A single tyrosine stands among the strands, loops and bit of helix that form this site on a transcriptional antiterminator from Shewanellaceae. The binder is a nanobody, numbered sequentially along its chain. Every structure and binding effect described here comes from computation, not experiment.

Target: MMTPYQPISCSLYDQIELACIKGKTIKIELLDGSEITAVPKTTETHSDKNEYLVLTNAEQEVSIRLDLIAMLHFCL

Starting nanobody: QVQLVESGGGLVQAGGSLRLSCAASGRSLSSYAMAWFRQAPGKEREFVAAVSKNGLVTYADSVKGRFTISRDNAKNTVFLQMNSLKPEDTAVYYCAASSGGLLPRGVDEVDYWGQGTQVTVSS

Predicted starting complex, target first:
Amino acid sequence: MMTPYQPISCSLYDQIELACIKGKTIKIELLDGSEITAVPKTTETHSDKNEYLVLTNAEQEVSIRLDLIAMLHFCL
Amino acid sequence: QVQLVESGGGLVQAGGSLRLSCAASGRSLSSYAMAWFRQAPGKEREFVAAVSKNGLVTYADSVKGRFTISRDNAKNTVFLQMNSLKPEDTAVYYCAASSGGLLPRGVDEVDYWGQGTQVTVSS
């Protein structure tokens, strides 16, 4: 289910920016229903001109295109 | 059984771009993490980039910011867009598929390999 990039809501974008500022472990729900637990670091534009969320997962840096993110869950 | 066939390699001047394609047959790629590795003459095969089943991507430090991996499950194809190419990128590039783990980074994590495509970057 890799589709052309779609703009995400301003609300979701604000949550992503806040999560990067807080720098705590969060749960990220993707559009396909899968989940990732990781520490958000920053957003980046990659050479394909799309925006990505940069994450640390078990000391490994990974990225996910913003429009594949459905929801963030802040762990309390 | 998955068969992987790379294409799009060739000769390019430094600073140029190439787009590699990897077409899969036999099974849908939707169940696999996909990766590109490369091997220069006299060197070991090294990790370049990977994309998980659910779209996570990771890159070797040497290519980050210049290369982009992507997948199109509908076409059963994986791509590597290579920009700002350097002579050091000269190698045979291999498409790889893994059913285990989230993102393969080592050759021992790969279940299926393509035949390779040559990329040569001239100065």

That tyrosine, target Tyr52, meets Val57 in the binder's CDR2, which also pairs backbone to backbone with target Ser63. Binder Leu56 lies against target Ile36 and Val62, while CDR3 reaches target Gln60 and Val62. Each trial mutates the parent, the best design so far.

## Trial 1: CDR3

What does L102D+R105Y do? Predicted affinity is essentially unchanged, so the parent stays. Binder Tyr105 rests on target Gln60 as arginine did, and Asp102 gives up only a glancing contact with target Asn57.

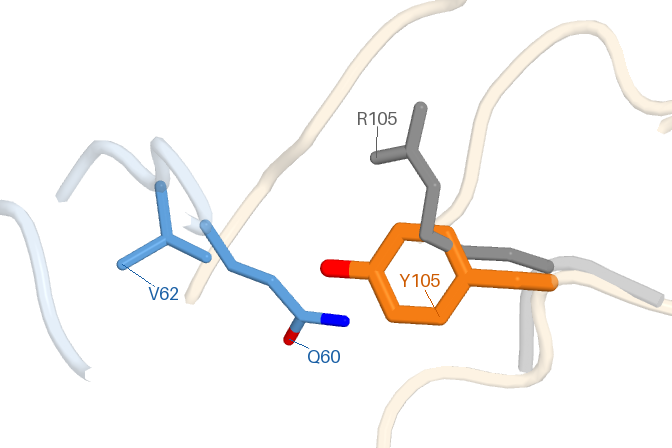
R105Y near target Gln60 and Val62, with the old side chain gray, the new one orange and target residues blue. The close-ups each come from a single predicted structure, whose polar contacts are dashed; the text goes by what most predictions agree on, which may be fewer bonds.

## Trial 2: Position 105

And R105M alone? The modelled interaction gets much weaker. Arginine lay against target Gln60, but methionine yields no reliable pose. Perhaps this spot suits a polar tip, which arginine and tyrosine share.

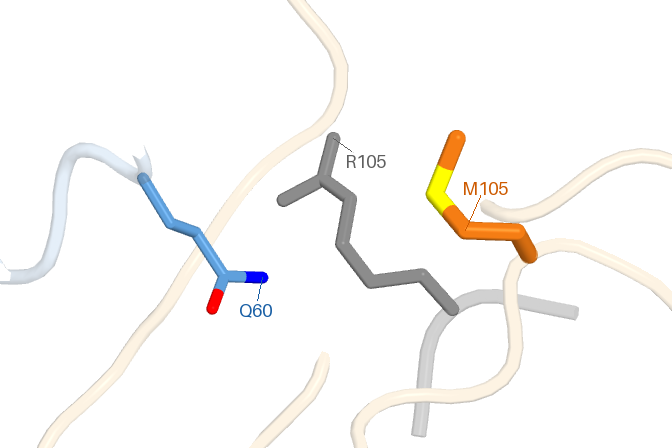
R105M, overlaid on the parent's pose, beside target Gln60.

## Trial 3: CDR2

How does V57H+T58H fare? Predicted affinity falls sharply. Binder Val57 met target Tyr52 and Ser63, and Thr58 hydrogen-bonded to the backbone of target Glu61; now no dependable complex emerges. Replacing two strand-favoring residues may upset the pairing, though their effects cannot be separated.

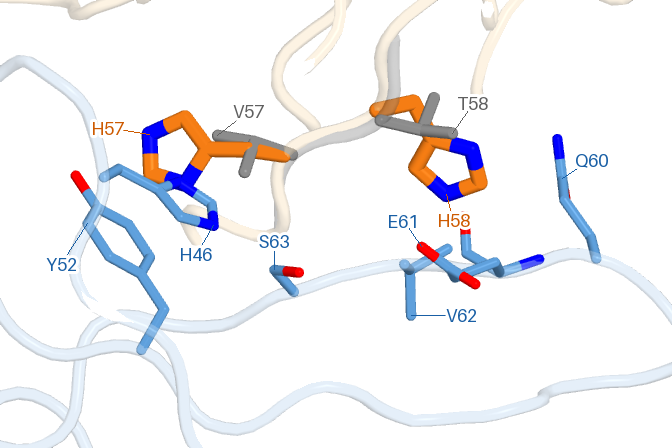
V57H+T58H, overlaid on the parent's pose, near target Tyr52, Glu61 and Ser63.

## Trial 4: Positions 55 and 56

What about G55F+L56Y? The modelled interaction gets much stronger, and this becomes the parent. Where glycine only grazed the target, Phe55 covers target Met1 and Leu68. Tyr56 keeps leucine's contacts and adds target Leu30, Leu55 and Ile64. Binder Asn54 leaves target Leu30, while framework Phe67 gains a backbone hydrogen bond to target Ser47. Burying more hydrophobic surface probably helps, but the two mutations share the credit.

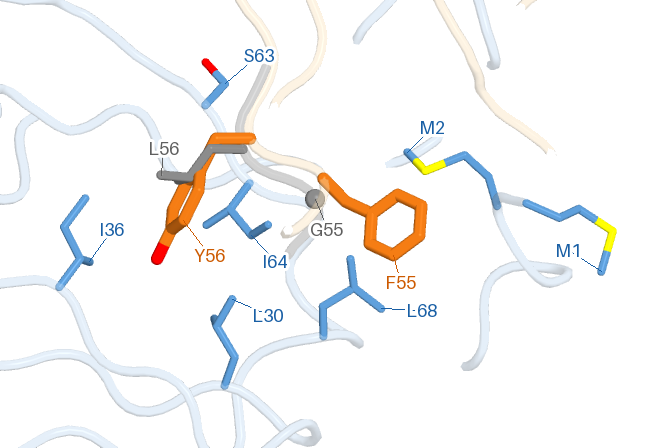
G55F+L56Y among target Met1, Leu30, Ile36, Ile64 and Leu68.

## Trial 5: Position 56

Where does Y56W lead? Predicted affinity falls. Tryptophan keeps tyrosine's partners and adds target Ser63, but binder Phe67 loses its bond to target Ser47. The larger ring may nudge the nanobody out of position.

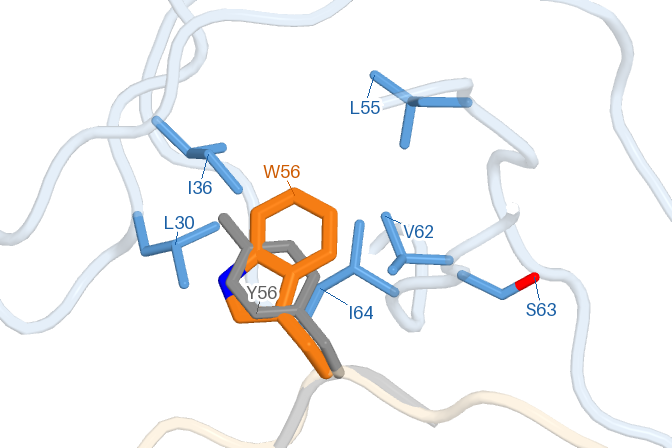
Y56W with target Leu30, Ile36, Val62, Ser63 and Ile64.

## Trial 6: Two loops

What follows from F55R+L103H? The modelled interaction gets far weaker, with no convincing pose. Binder Phe55 had covered target Met1 and Leu68, while Leu103 touched target Val62 and bonded through the backbone to Gln60. Both mutations bring polar groups to greasy surfaces, so either could be responsible.

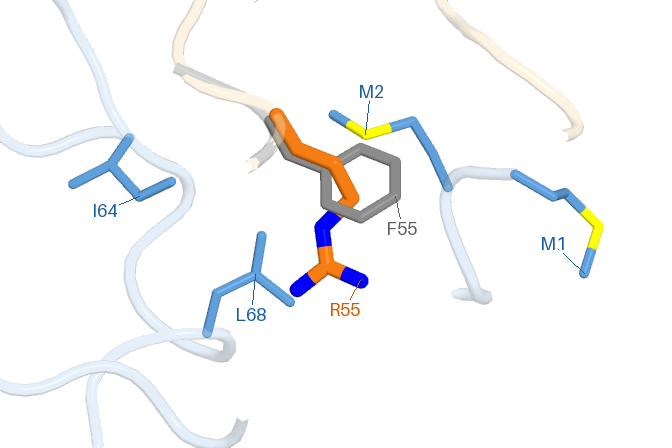
F55R, overlaid on the parent's pose, near target Met1 and Leu68.

## Trial 7: Positions 54 and 110

How about N54H+V110I? Predicted affinity rises, and both mutations are carried forward. His54 keeps the hydrogen bond that asparagine makes to target Asp32 in the parent and adds packing against target Ser34. Position 110 has no lasting target contact with either residue. The histidine is the likelier contributor, though it is not tested alone.

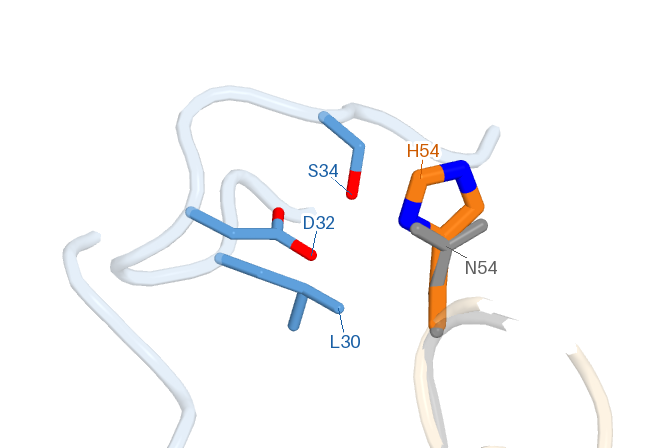
N54H beside target Asp32 and Ser34.

## Trial 8: Position 56

What comes of Y56H? Predicted affinity drops steeply, and the binder cannot be placed with confidence. Tyrosine spanned target Leu30, Ile36, Leu55, Val62 and Ile64. A smaller, more polar ring presumably suits that hydrophobic patch poorly.

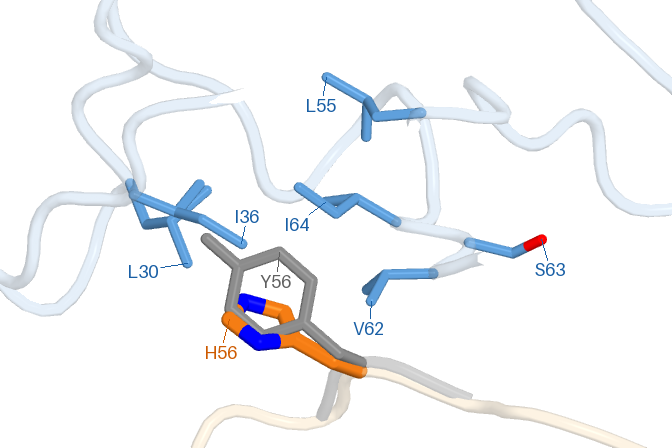
Y56H amid target Leu30, Ile36, Val62 and Ile64.

## Trial 9: CDR2

And V51L+Y56V? The modelled interaction gets much weaker, leaving no trustworthy pose. Binder Val51 only brushed target Met1, whereas Tyr56 covered the hydrophobic patch. Valine is probably too short to replace that ring, though Leu51 may also matter.

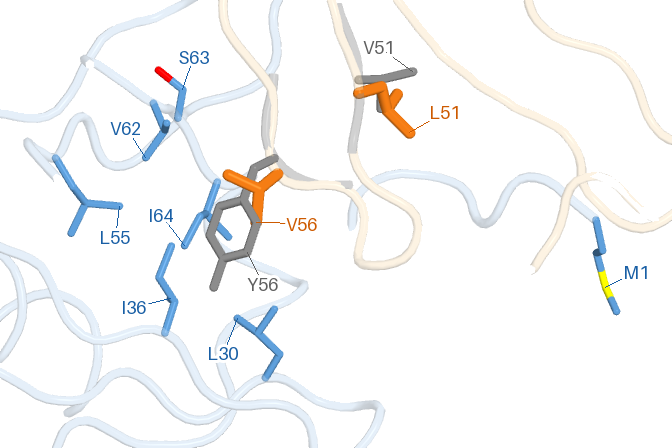
V51L+Y56V near target Met1, Leu30, Ile36 and Val62.

## Trial 10: Position 103

What does L103V bring? The modelled interaction gets stronger, giving a new parent. Val103 retains the backbone hydrogen bond to target Gln60 but loses leucine's contact with target Val62, which binder Leu102 touches in this design. These contacts do not clearly explain the gain.

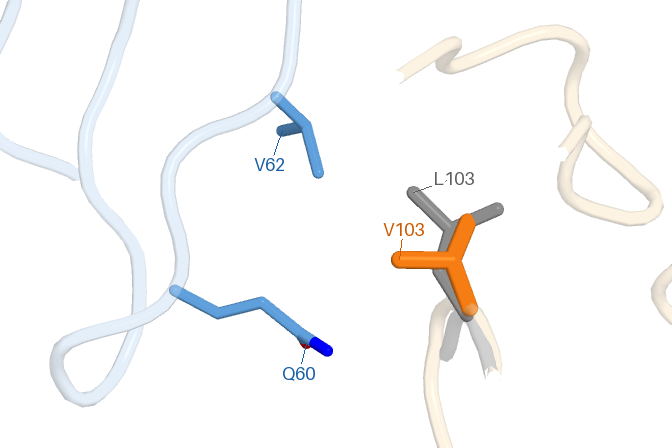
L103V beside target Gln60 and Val62.

## Trial 11: Positions 54 and 56

What happens when H54N+Y56L restores two starting residues? Predicted affinity falls. Asn54 trades histidine's bond with target Asp32 for one with Ser34 and touches target Leu30. Leu56 holds target Ile36, Val62 and Ile64 but misses Leu30, and binder Leu102 lets go of target Val62. Thinner hydrophobic coverage is a plausible cause.

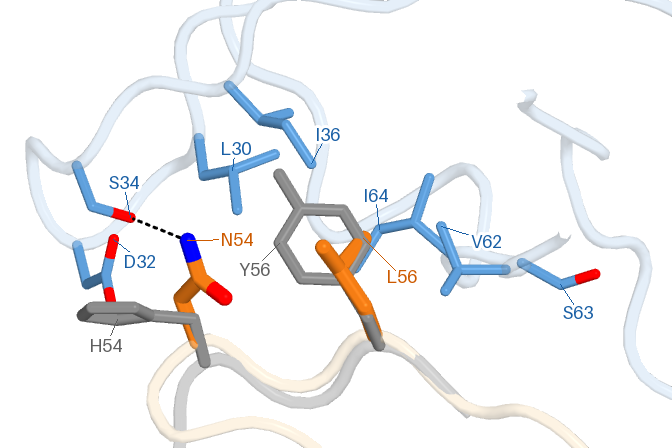
H54N+Y56L with target Leu30, Asp32, Ser34 and Ile36.

## Trial 12: Positions 56 and 57

How does Y56F+V57I compare? There is a large fall in predicted affinity. Phe56 meets the same partners as tyrosine. Ile57 keeps the backbone pairing with target Ser63 but loses the packing there and on target Tyr52, and binder Phe67's bond to target Ser47 disappears. The missing hydroxyl, the extra bulk at 57, or both could be at fault.

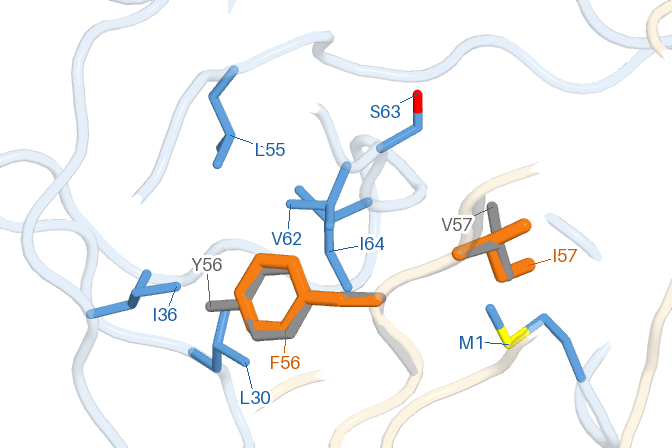
Y56F+V57I near target Leu30, Ile36, Val62 and Ser63.

## Trial 13: Position 103

What about V103Q? The modelled interaction gets far weaker, and no credible pose remains. Valine's link to target Gln60 was a backbone bond, which glutamine could also make, so contacts alone give no explanation. The loop may prefer a compact, nonpolar residue here.

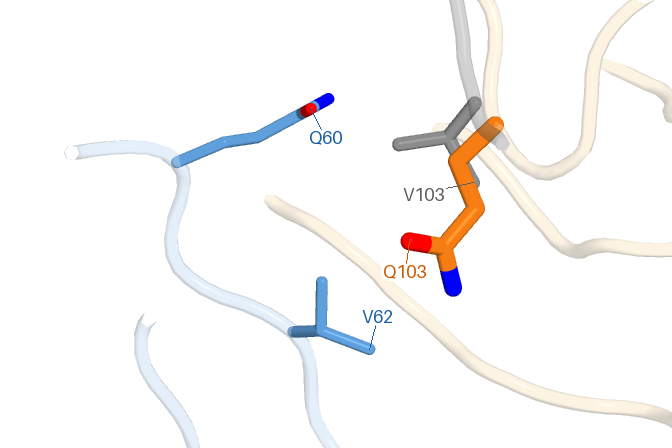
V103Q beside target Gln60 and Val62.

## Trial 14: Position 56

And Y56L on its own? Predicted affinity falls a long way. Leucine keeps target Val62 and Ile64 but loses Leu30 and Ile36, suggesting that tyrosine's reach matters. The loss is milder in trial 11, perhaps because binder Asn54 covers target Leu30 there.

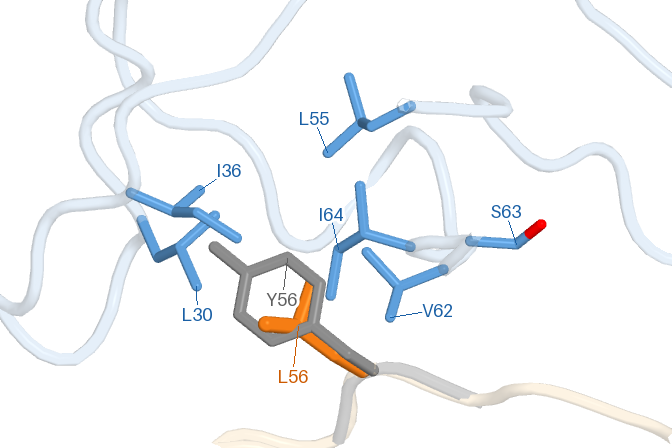
Y56L among target Leu30, Ile36, Val62 and Ile64.

## Trial 15: Position 59

What does Y59G change? The modelled interaction gets weaker. Binder Tyr59 only skimmed target His46, and glycine makes no lasting contact. Yet two framework hydrogen bonds vanish, from Phe67 to target Ser47 and from Thr68 to the backbone of target Asp48. The tyrosine may brace this part of the nanobody.

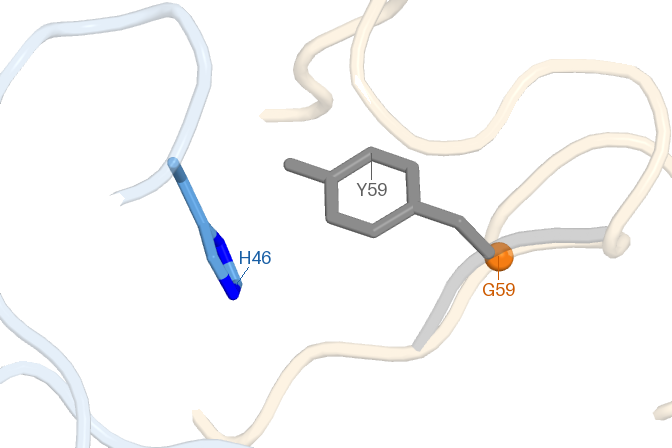
Y59G near target His46.

## Trial 16: Position 55

Where does F55V leave the design? Predicted affinity falls heavily. Phenylalanine lay on target Met2 and Leu68; valine meets Met1, Ile64 and Leu68. Meanwhile binder His54, Tyr56 and Phe67 lose their contacts with target Ser34, Leu30 and Ser47, respectively. The ring seems to help position its neighbors.

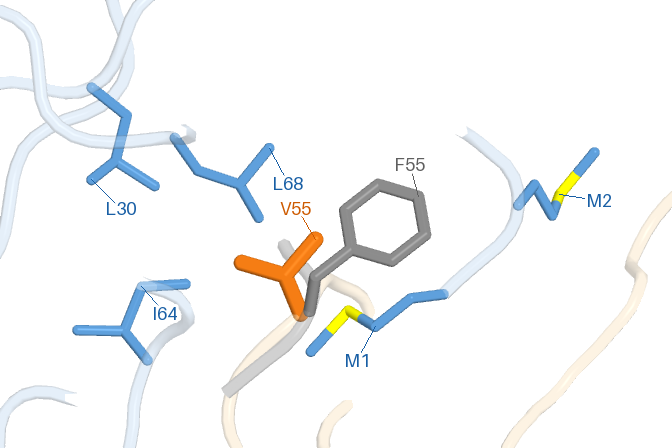
F55V with target Met1, Met2, Ile64 and Leu68.

## Trial 17: Two loops

How does V57P+L102S turn out? The modelled interaction gets much weaker, without a reliable pose. Proline lacks the backbone NH that Val57 can offer in pairing with target Ser63, and serine removes the leucine that covered target Val62. Either could explain the result.

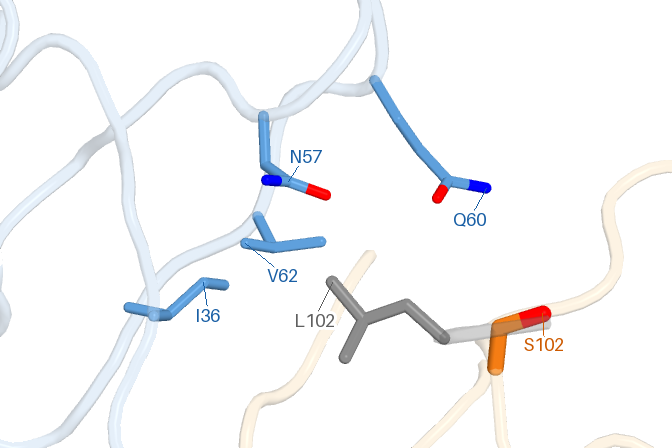
L102S, overlaid on the parent's pose, near target Gln60 and Val62.

## What the target wants

The best design is the parent from trial 10, carrying N54H+G55F+L56Y+L103V+V110I. Its predicted affinity is far above the starting design's, and its interface is modelled with confidence.

Final nanobody: QVQLVESGGGLVQAGGSLRLSCAASGRSLSSYAMAWFRQAPGKEREFVAAVSKHFYVTYADSVKGRFTISRDNAKNTVFLQMNSLKPEDTAVYYCAASSGGLVPRGVDEIDYWGQGTQVTVSS

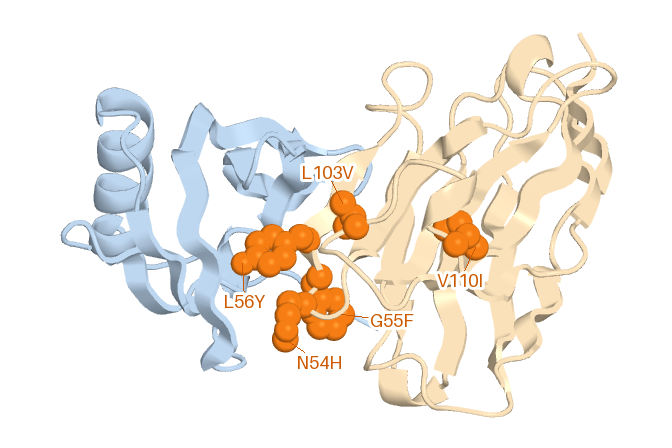
The final complex, with the target pale blue, the binder pale orange and side chains that differ from the start as orange spheres.

The predictions favor an interface built on two aromatic rings in CDR2: Phe55 over target Met2 and Leu68, and Tyr56 across target Leu30, Ile36, Val62 and Ile64. Beside them, binder His54 offers a hydrogen bond to target Asp32, while the compact Val57 and Thr58 run along the target's strand from Glu61 to Ser63. In CDR3, the models favor valine at 103, with its backbone bond to target Gln60, next to a leucine at 102 that covers target Val62. Framework Phe67 and Thr68 bond to the target loop at Ser47 and Asp48, apparently supported by binder Tyr59.

The predictions argue against shrinking either CDR2 ring, enlarging 56 to tryptophan, or placing glycine at 59, glutamine at 103 or methionine at 105. Charge at 55 and bulk or proline at 57 also look unpromising, although these appear only alongside other mutations.